# Nanobody variants against an addiction module antidote protein

The starting design was a 120-residue nanobody (VHH) that set its three CDR loops against a largely helical patch of the target, an addiction module antidote protein from Enterobacterales. All structures were computed, and every effect reported here reflects a prediction about the interface rather than a measurement.

Target sequence: MKMNKTKEVNSVAANGNFSRSVDHDAAMIAELRADPDYAEIYLQTALEDIYEEGGIPSFLTALRRVVEARGGIGEISKKSGLSRQQLYKTLSESGNPTLSTLTEITRAAGVRLTSSIHI

Starting nanobody: EVQLVESGGGVVQPGRSLRLSCAASGFPFFSYDMHWVRQAPGKGLEWIGNIDMWGSTKYNPSLKSLVTISRDDSTNTLYLQMNSLRAEDTAIYYCARDTVDSFDWVYDYWGKGTLVTVSS

Predicted structure:
Amino acid sequence: MKMNKTKEVNSVAANGNFSRSVDHDAAMIAELRADPDYAEIYLQTALEDIYEEGGIPSFLTALRRVVEARGGIGEISKKSGLSRQQLYKTLSESGNPTLSTLTEITRAAGVRLTSSIHI
Amino acid sequence: EVQLVESGGGVVQPGRSLRLSCAASGFPFFSYDMHWVRQAPGKGLEWIGNIDMWGSTKYNPSLKSLVTISRDDSTNTLYLQMNSLRAEDTAIYYCARDTVDSFDWVYDYWGKGTLVTVSS
Repeated sequence: MKMNKTKEVNSVAANGNFSRSVDHDAAMIAELRADPDYAEIYLQTALEDIYEEGGIPSFLTALRRVVEARGGIGEISKKSGLSRQQLYKTLSESGNPTLSTLTEITRAAGVRLTSSIHI
Repeated sequence: EVQLVESGGGVVQPGRSLRLSCAASGFPFFSYDMHWVRQAPGKGLEWIGNIDMWGSTKYNPSLKSLVTISRDDSTNTLYLQMNSLRAEDTAIYYCARDTVDSFDWVYDYWGKGTLVTVSS
């Protein structure tokens, strides 16, 4: 399933609590938490779509969900050495992480950005 | 200036539920992790739980089934829902702002607290 801004816009209520009240978001995080192997596939799929319109913000949203599934902001902050403030900023829709920062986050979450050797 | 004002305390009977509120002002509430902490008479501070800016909650294991924390960033309000209240839940309940500038919890501002008395 391709992620895009239109789906997230549909979930934004008038209350302004955009990312925290979305039923789809919570359901996805629960699914990722229940199936650790799926979290890596999910993130790699989002990376494959990074060149699509809105691909970077969609990828950062996917990574945030993986972080939430793999122990949350506090656990990933501890394992990565990045402050929670840095993680919140990096994983926002307007985030612009360095490759080094992405590597620290994915390492802390226990997922790979690229596929392992296949076949 | 940063202000945190708790409300909703009072005298309640055992077995009832109560929802506490914490009104935040003077800072961008949506950018902070928030905590509930309580202090029973003659006891030290007890951490109840927190909610991060993504809405994810963590709870003191001894209280996990009895409490729910939520936040409404549109009204800058933090909530604590308490169920099946017992006499031992009698305490002053505080909300606290977490600086979020490290992985450790550092509380830089507290409310004045709201008293909950669970009594027949």

Residues are numbered sequentially along each chain, not by an antibody scheme. In CDR1, Asp33 formed a salt bridge with target Arg84 and lay against target Tyr88, to which it was hydrogen bonded. In CDR2, Asp52 touched target Ile73 near the like charge of target Glu68, Met53 met target Tyr88, and Trp54 rested among the target's helices. In CDR3, Asp98, Val100, Ser102 and Asp104 gathered around target Arg84, while Phe103 leaned on target Ser77 and Lys78.

## 1. Threonine in place of Phe103

With threonine in place of Phe103 in CDR3, the modelled interaction got stronger. Threonine kept the ring's contacts with target Ser77 and Lys78 and also reached target Gly81. The pose shifted, and binder Ser102 gained a backbone-to-backbone hydrogen bond with target Arg84. The smaller, polar side chain may have let CDR3 settle closer to this surface. This mutant became the parent sequence.

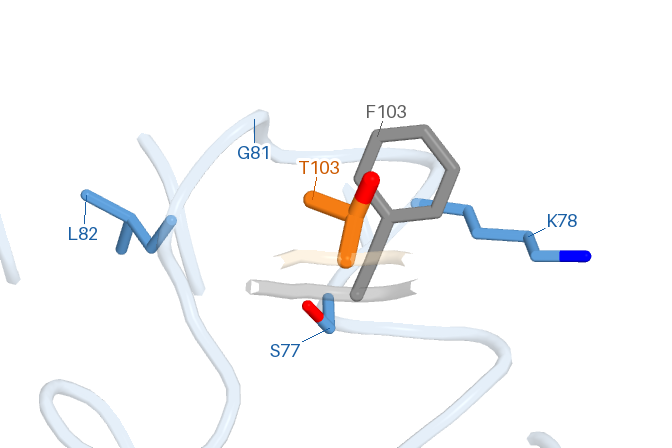
Threonine (orange) in place of Phe103 (gray) beside target Ser77, Lys78, Gly81 and Leu82 (blue), with the old binder laid onto the new pose. Throughout, dashed lines are the polar contacts of just the one model drawn; the discussion ignores those that don't recur across predictions.

## 2. Alanine in place of Trp54

Alanine in place of Trp54 in CDR2 came out far behind the parent sequence in the prediction. The indole had contacted target Arg64, Val67, Glu68, Ile73, Tyr88 and Leu91, and without it the nanobody could not be placed reliably. A methyl group probably left most of that broad, partly hydrophobic surface uncovered. Trp54 was retained.

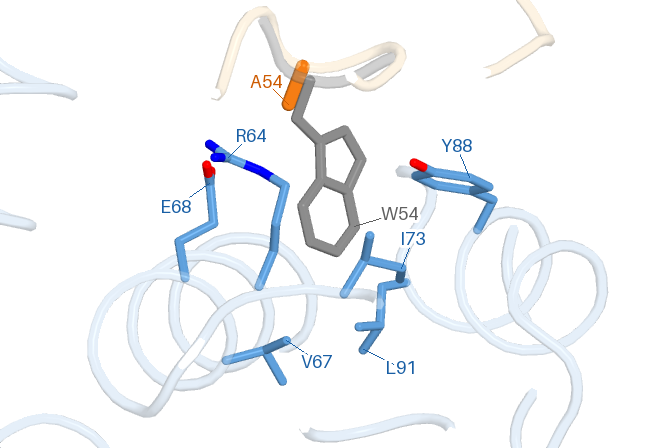
Alanine in place of Trp54, overlaid on the parent pose, with target Arg64, Val67, Glu68, Ile73, Tyr88 and Leu91.

## 3. Asparagine in place of Lys58, tryptophan in place of Asp98

This mutant combined asparagine in place of Lys58 in CDR2 with tryptophan in place of Asp98 in CDR3, and its modelled interaction was much weaker. In the parent sequence, Lys58 had a hydrogen bond to the backbone of target Gly71, and Asp98 a salt bridge with target Arg84. The mutant had no dependable pose. Trading a charge partner for a bulky ring was a plausible cause, but the two effects could not be separated. Neither swap was kept.

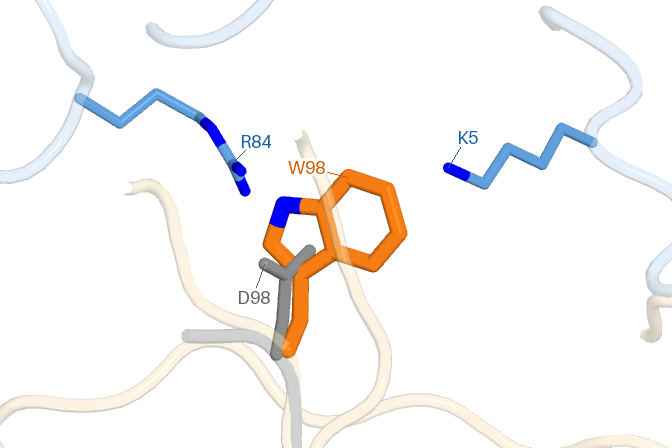
Tryptophan in place of Asp98, overlaid on the parent pose, with target Lys5 and Arg84.

## 4. Serine in place of Phe30, glutamine in place of Tyr109

Serine in place of Phe30 in CDR1, together with glutamine in place of Tyr109 in CDR3, came out ahead in the prediction. Both swaps exchanged an aromatic ring for a smaller polar group. Neither position held a consistent contact with the target before or after, so the contacts did not explain the gain, and neither swap could be credited alone. Both entered the parent sequence.

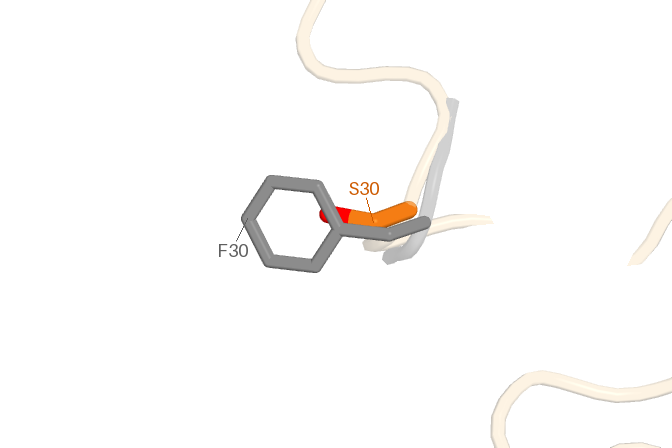
Serine in place of Phe30, with no target residue near enough to be drawn.

## 5. Valine in place of Met53

The modelled interaction strengthened with valine in place of Met53 in CDR2. Like methionine, valine lay against target Tyr88 and hydrogen bonded to it through the binder's backbone, although the pose shifted. The unchanged contacts offered no direct explanation, but a short, branched side chain may have fitted beside the ring more easily than a long, flexible one. Val53 was carried forward.

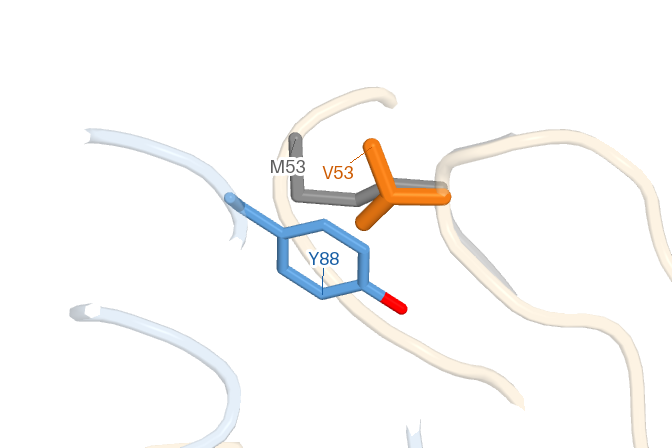
Valine in place of Met53 beside target Tyr88.

## 6. Leucine in place of Asp101, aspartate in place of Thr103

Two CDR3 swaps, leucine in place of Asp101 and aspartate in place of Thr103, left the mutant far behind in the prediction. The nanobody adopted a different pose. Asp101 had only grazed target Ser83 and Gln85, and leucine instead brushed target Glu75. Aspartate held none of threonine's contacts with target Ser77, Lys78 and Gly81. Moving a negative charge along the loop may have unsettled it, though either swap could have been responsible. The parent sequence stayed as it was.

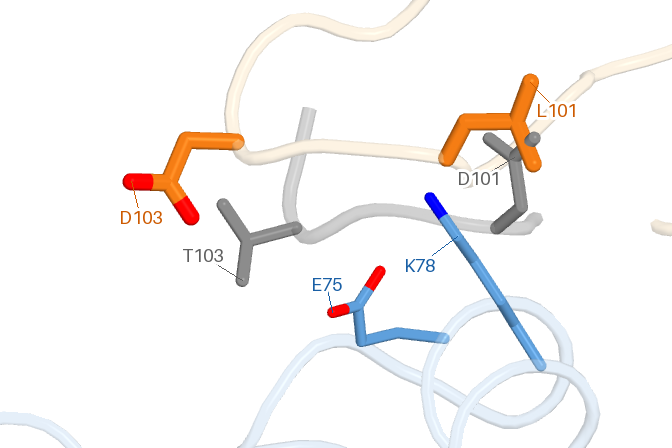
Aspartate in place of Thr103 and leucine in place of Asp101, with target Glu75 and Lys78 and the old binder laid onto the new pose.

## 7. Leucine in place of Asp33

Leucine in place of Asp33 in CDR1 made the modelled interaction much weaker. Aspartate had linked target Arg84 and Tyr88 through a salt bridge and a hydrogen bond, and no well-defined complex emerged without it. Leucine has a similar branched shape but can make neither bond with its side chain, which suggested that the carboxylate itself mattered. The swap was dropped.

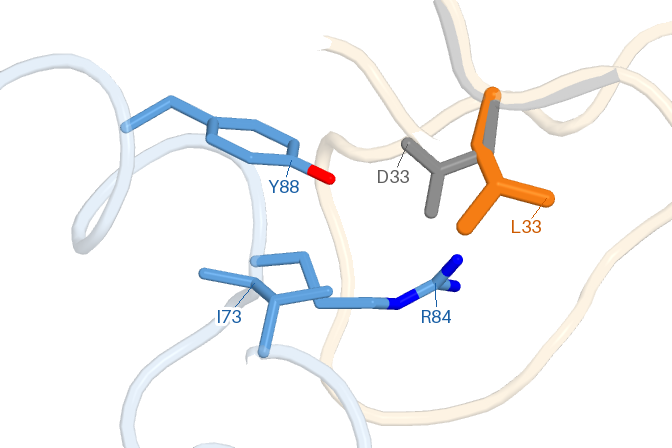
Leucine in place of Asp33, overlaid on the parent pose, with target Ile73, Arg84 and Tyr88.

## 8. Isoleucine in place of Val53, glutamate in place of Asp98

Carrying isoleucine in place of Val53 in CDR2 and glutamate in place of Asp98 in CDR3, this mutant fell far behind in the prediction. Val53 had contacted target Tyr88 and Asp98 had paired with target Arg84, whereas the mutant's placement was uncertain. Each swap preserved the side chain's chemistry and added just one methylene group. At least one site therefore seemed sensitive to size, though which one remained unresolved. Neither swap was retained.

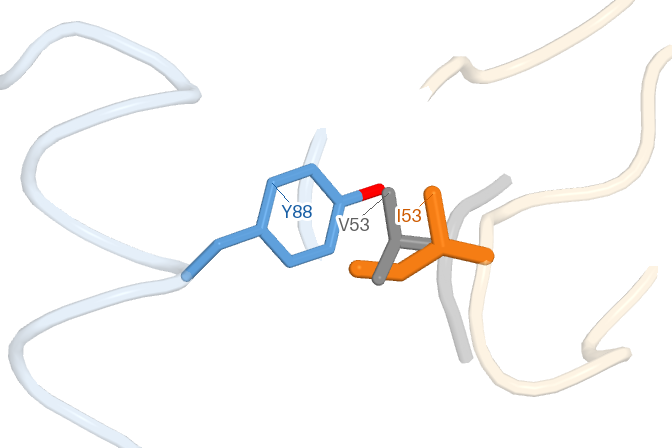
Isoleucine in place of Val53 beside target Tyr88.

## 9. Serine in place of Val100

The modelled interaction weakened sharply with serine in place of Val100 in CDR3. Valine had pressed against target Arg84 and Gln85 and shared a backbone-to-backbone hydrogen bond with the latter. Serine could in principle make that bond too, yet the mutant found no reliable pose. Valine's nonpolar bulk probably helped to hold this stretch of the loop in position, and it stayed in the parent sequence.

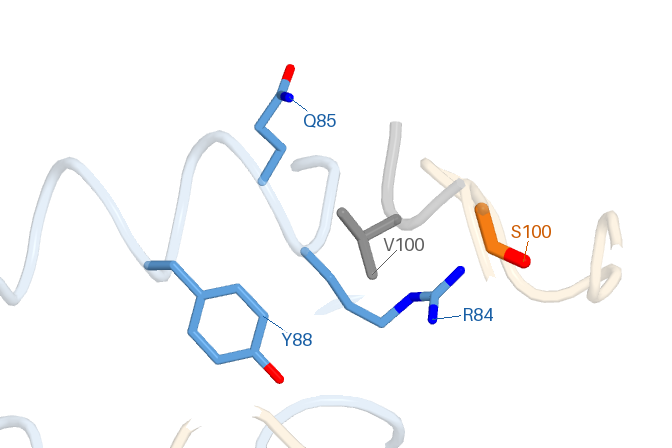
Serine in place of Val100, overlaid on the parent pose, with target Arg84, Gln85 and Tyr88.

## 10. Glutamine in place of Val100

Glutamine in place of Val100 came out behind the parent sequence in the prediction. It preserved the backbone bond with target Gln85 and the contact with target Arg84, but its other packing partner changed from target Gln85 to Tyr88. The pose shifted, and binder Ser102 lost its backbone-to-backbone bond with target Arg84. The longer side chain apparently supplied some packing that serine could not, at the cost of displacing the loop. Valine was kept.

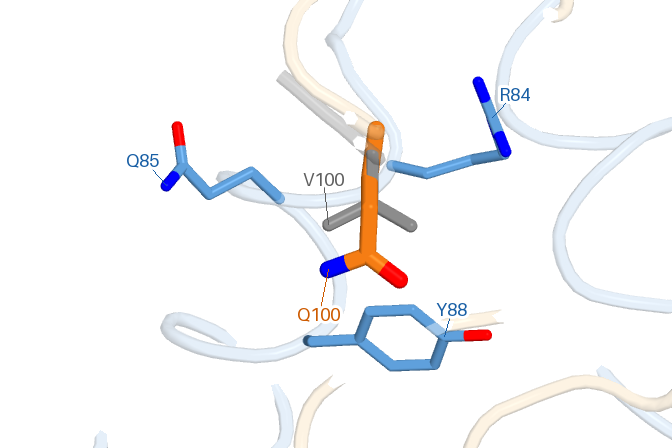
Glutamine in place of Val100, with target Arg84, Gln85 and Tyr88 and the old binder laid onto the new pose.

## 11. Proline in place of Asp101

With proline in place of Asp101 in CDR3, the modelled interaction became far weaker. Aspartate had made only glancing contact with target Ser83 and Gln85, too little to explain why the mutant lacked a settled pose. Proline restricts the backbone and removes an amide hydrogen, so it may have distorted the segment between binder Val100 and Ser102, both of which bonded to the target's backbone. The swap was not carried forward.

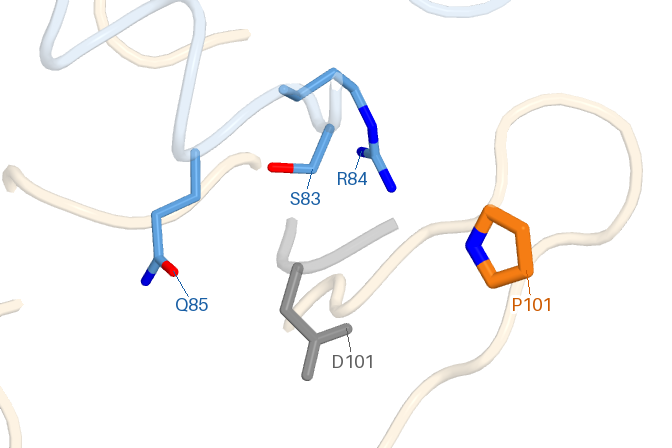
Proline in place of Asp101, overlaid on the parent pose, with target Ser83, Arg84 and Gln85.

## 12. Methionine in place of Asp52, proline in place of Thr103

Pairing methionine in place of Asp52 in CDR2 with proline in place of Thr103 in CDR3 put the mutant behind in the prediction. Methionine touched target Ile73, as aspartate had. Proline stayed against target Ser77 and Lys78 but lost target Gly81, and in the shifted pose binder Ser102 gave up its backbone-to-backbone bond with target Arg84. These changes hinted at a less favorable CDR3 shape, without excluding an effect of methionine. Both swaps were discarded.

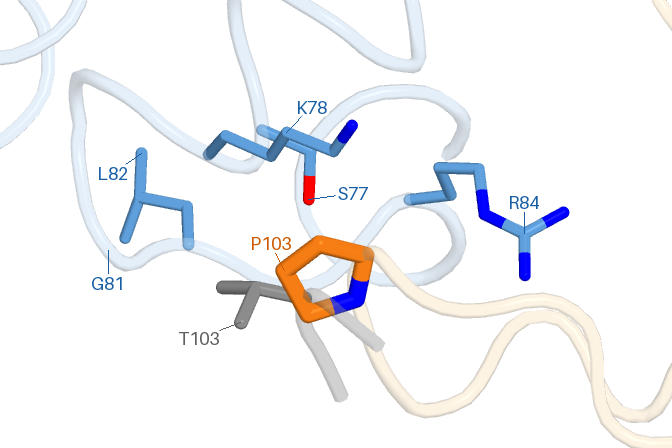
Proline in place of Thr103 with target Ser77, Lys78, Gly81, Leu82 and Arg84.

## 13. Tyrosine in place of Trp54, serine in place of Thr103

Tyrosine in place of Trp54 in CDR2 and serine in place of Thr103 in CDR3 together weakened the modelled interaction. In a different pose, tyrosine still met target Arg64, Glu68, Ile73 and Tyr88 but missed the target's hydrophobic Val67 and Leu91. Serine kept target Ser77 and Lys78 but not Gly81. Each smaller side chain covered less of the target, and either loss may have contributed. The parent sequence was unchanged.

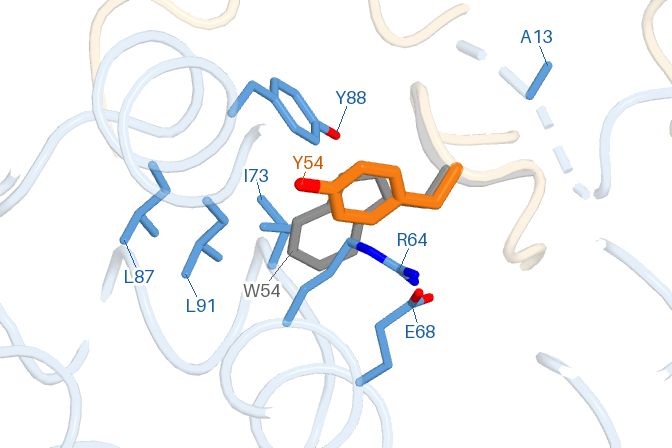
Tyrosine in place of Trp54, with target residues including Arg64, Glu68, Ile73, Tyr88 and Leu91 and the old binder laid onto the new pose.

## 14. Tryptophan in place of Val53

The mutant with tryptophan in place of Val53 in CDR2 came out far behind in the prediction. Tryptophan maintained the packing and backbone hydrogen bond with target Tyr88 and extended to target Gln85 and Lys89, so no lost contact at this position accounted for the result. The large ring may have been awkward to accommodate despite touching more of the target. Val53 remained.

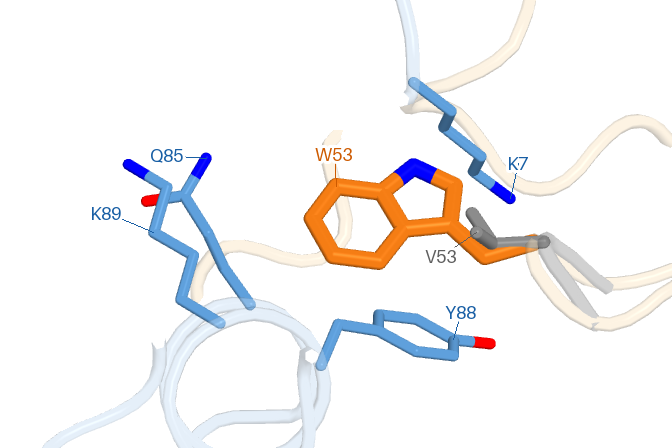
Tryptophan in place of Val53, with target Lys7, Gln85, Tyr88 and Lys89 and the old binder laid onto the new pose.

## 15. Glycine in place of Asp33, tyrosine in place of Trp105

Glycine in place of Asp33 in CDR1, combined with tyrosine in place of Trp105 in CDR3, gave a much weaker modelled interaction. No trustworthy pose was obtained. Asp33 had bonded to target Arg84 and Tyr88, while Trp105 had merely skimmed that arginine. Loss of the carboxylate was the likelier cause, given the leucine mutant at position 33, but the tyrosine swap was not tested alone. Neither was adopted.

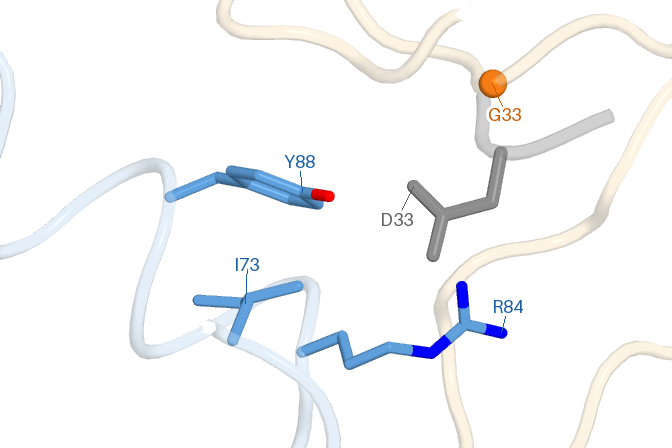
Glycine in place of Asp33 with target Ile73, Arg84 and Tyr88.

## 16. Glutamate in place of Trp54

Glutamate in place of Trp54 in CDR2 trailed the parent sequence by a wide margin in the prediction. Where tryptophan had spanned the helical patch, the mutant could not be positioned with confidence. A flexible, charged side chain probably matched target Val67, Ile73 and Leu91 poorly and may also have been repelled by target Glu68. Tryptophan was retained.

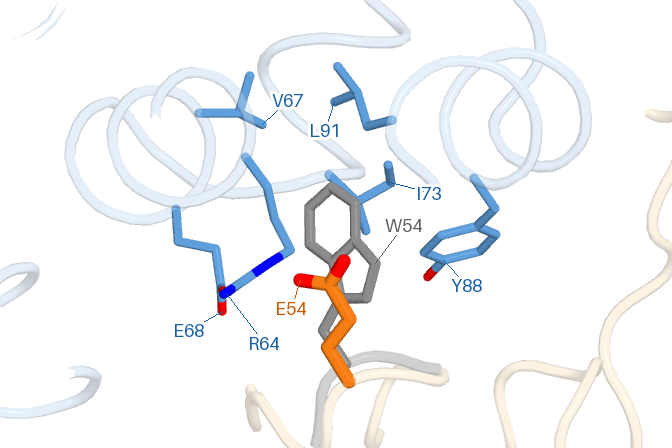
Glutamate in place of Trp54, overlaid on the parent pose, with target Arg64, Val67, Glu68, Ile73, Tyr88 and Leu91.

## The final design and the target's preferences

Mutant 5 was the best of the series and came out far ahead of the starting design in the prediction, with a confidently modelled interface. It carried serine in place of Phe30, valine in place of Met53, threonine in place of Phe103 and glutamine in place of Tyr109.

Final nanobody: EVQLVESGGGVVQPGRSLRLSCAASGFPFSSYDMHWVRQAPGKGLEWIGNIDVWGSTKYNPSLKSLVTISRDDSTNTLYLQMNSLRAEDTAIYYCARDTVDSTDWVYDQWGKGTLVTVSS

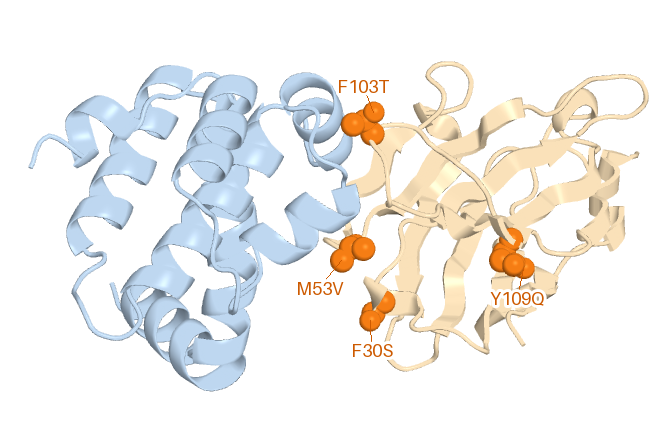
The whole final complex, with the target in pale blue, the binder in pale orange and the side chains that differ from the start as orange spheres.

The predictions favored a binder organized around target Arg84 and Tyr88 and the neighboring hydrophobic patch. On the nanobody, that meant aspartate at position 33 to engage both residues, and tryptophan at 54 to reach target Val67, Ile73 and Leu91. Binder Asp98 also paired with the arginine, although it was only ever changed alongside another residue.

Compact, branched side chains were favored around these anchors: valine at 53 against target Tyr88, valine at 100 against target Arg84 and Gln85, and threonine at 103 against target Ser77, Lys78 and Gly81. The preferred CDR3 shape let the backbones of binder Val100, Ser102 and Asp104 hydrogen bond to the target. The predictions argued against removing the acid at 33, placing a small or acidic residue at 54, adding bulk at 53 or 103, making 100 polar, or putting proline at 101.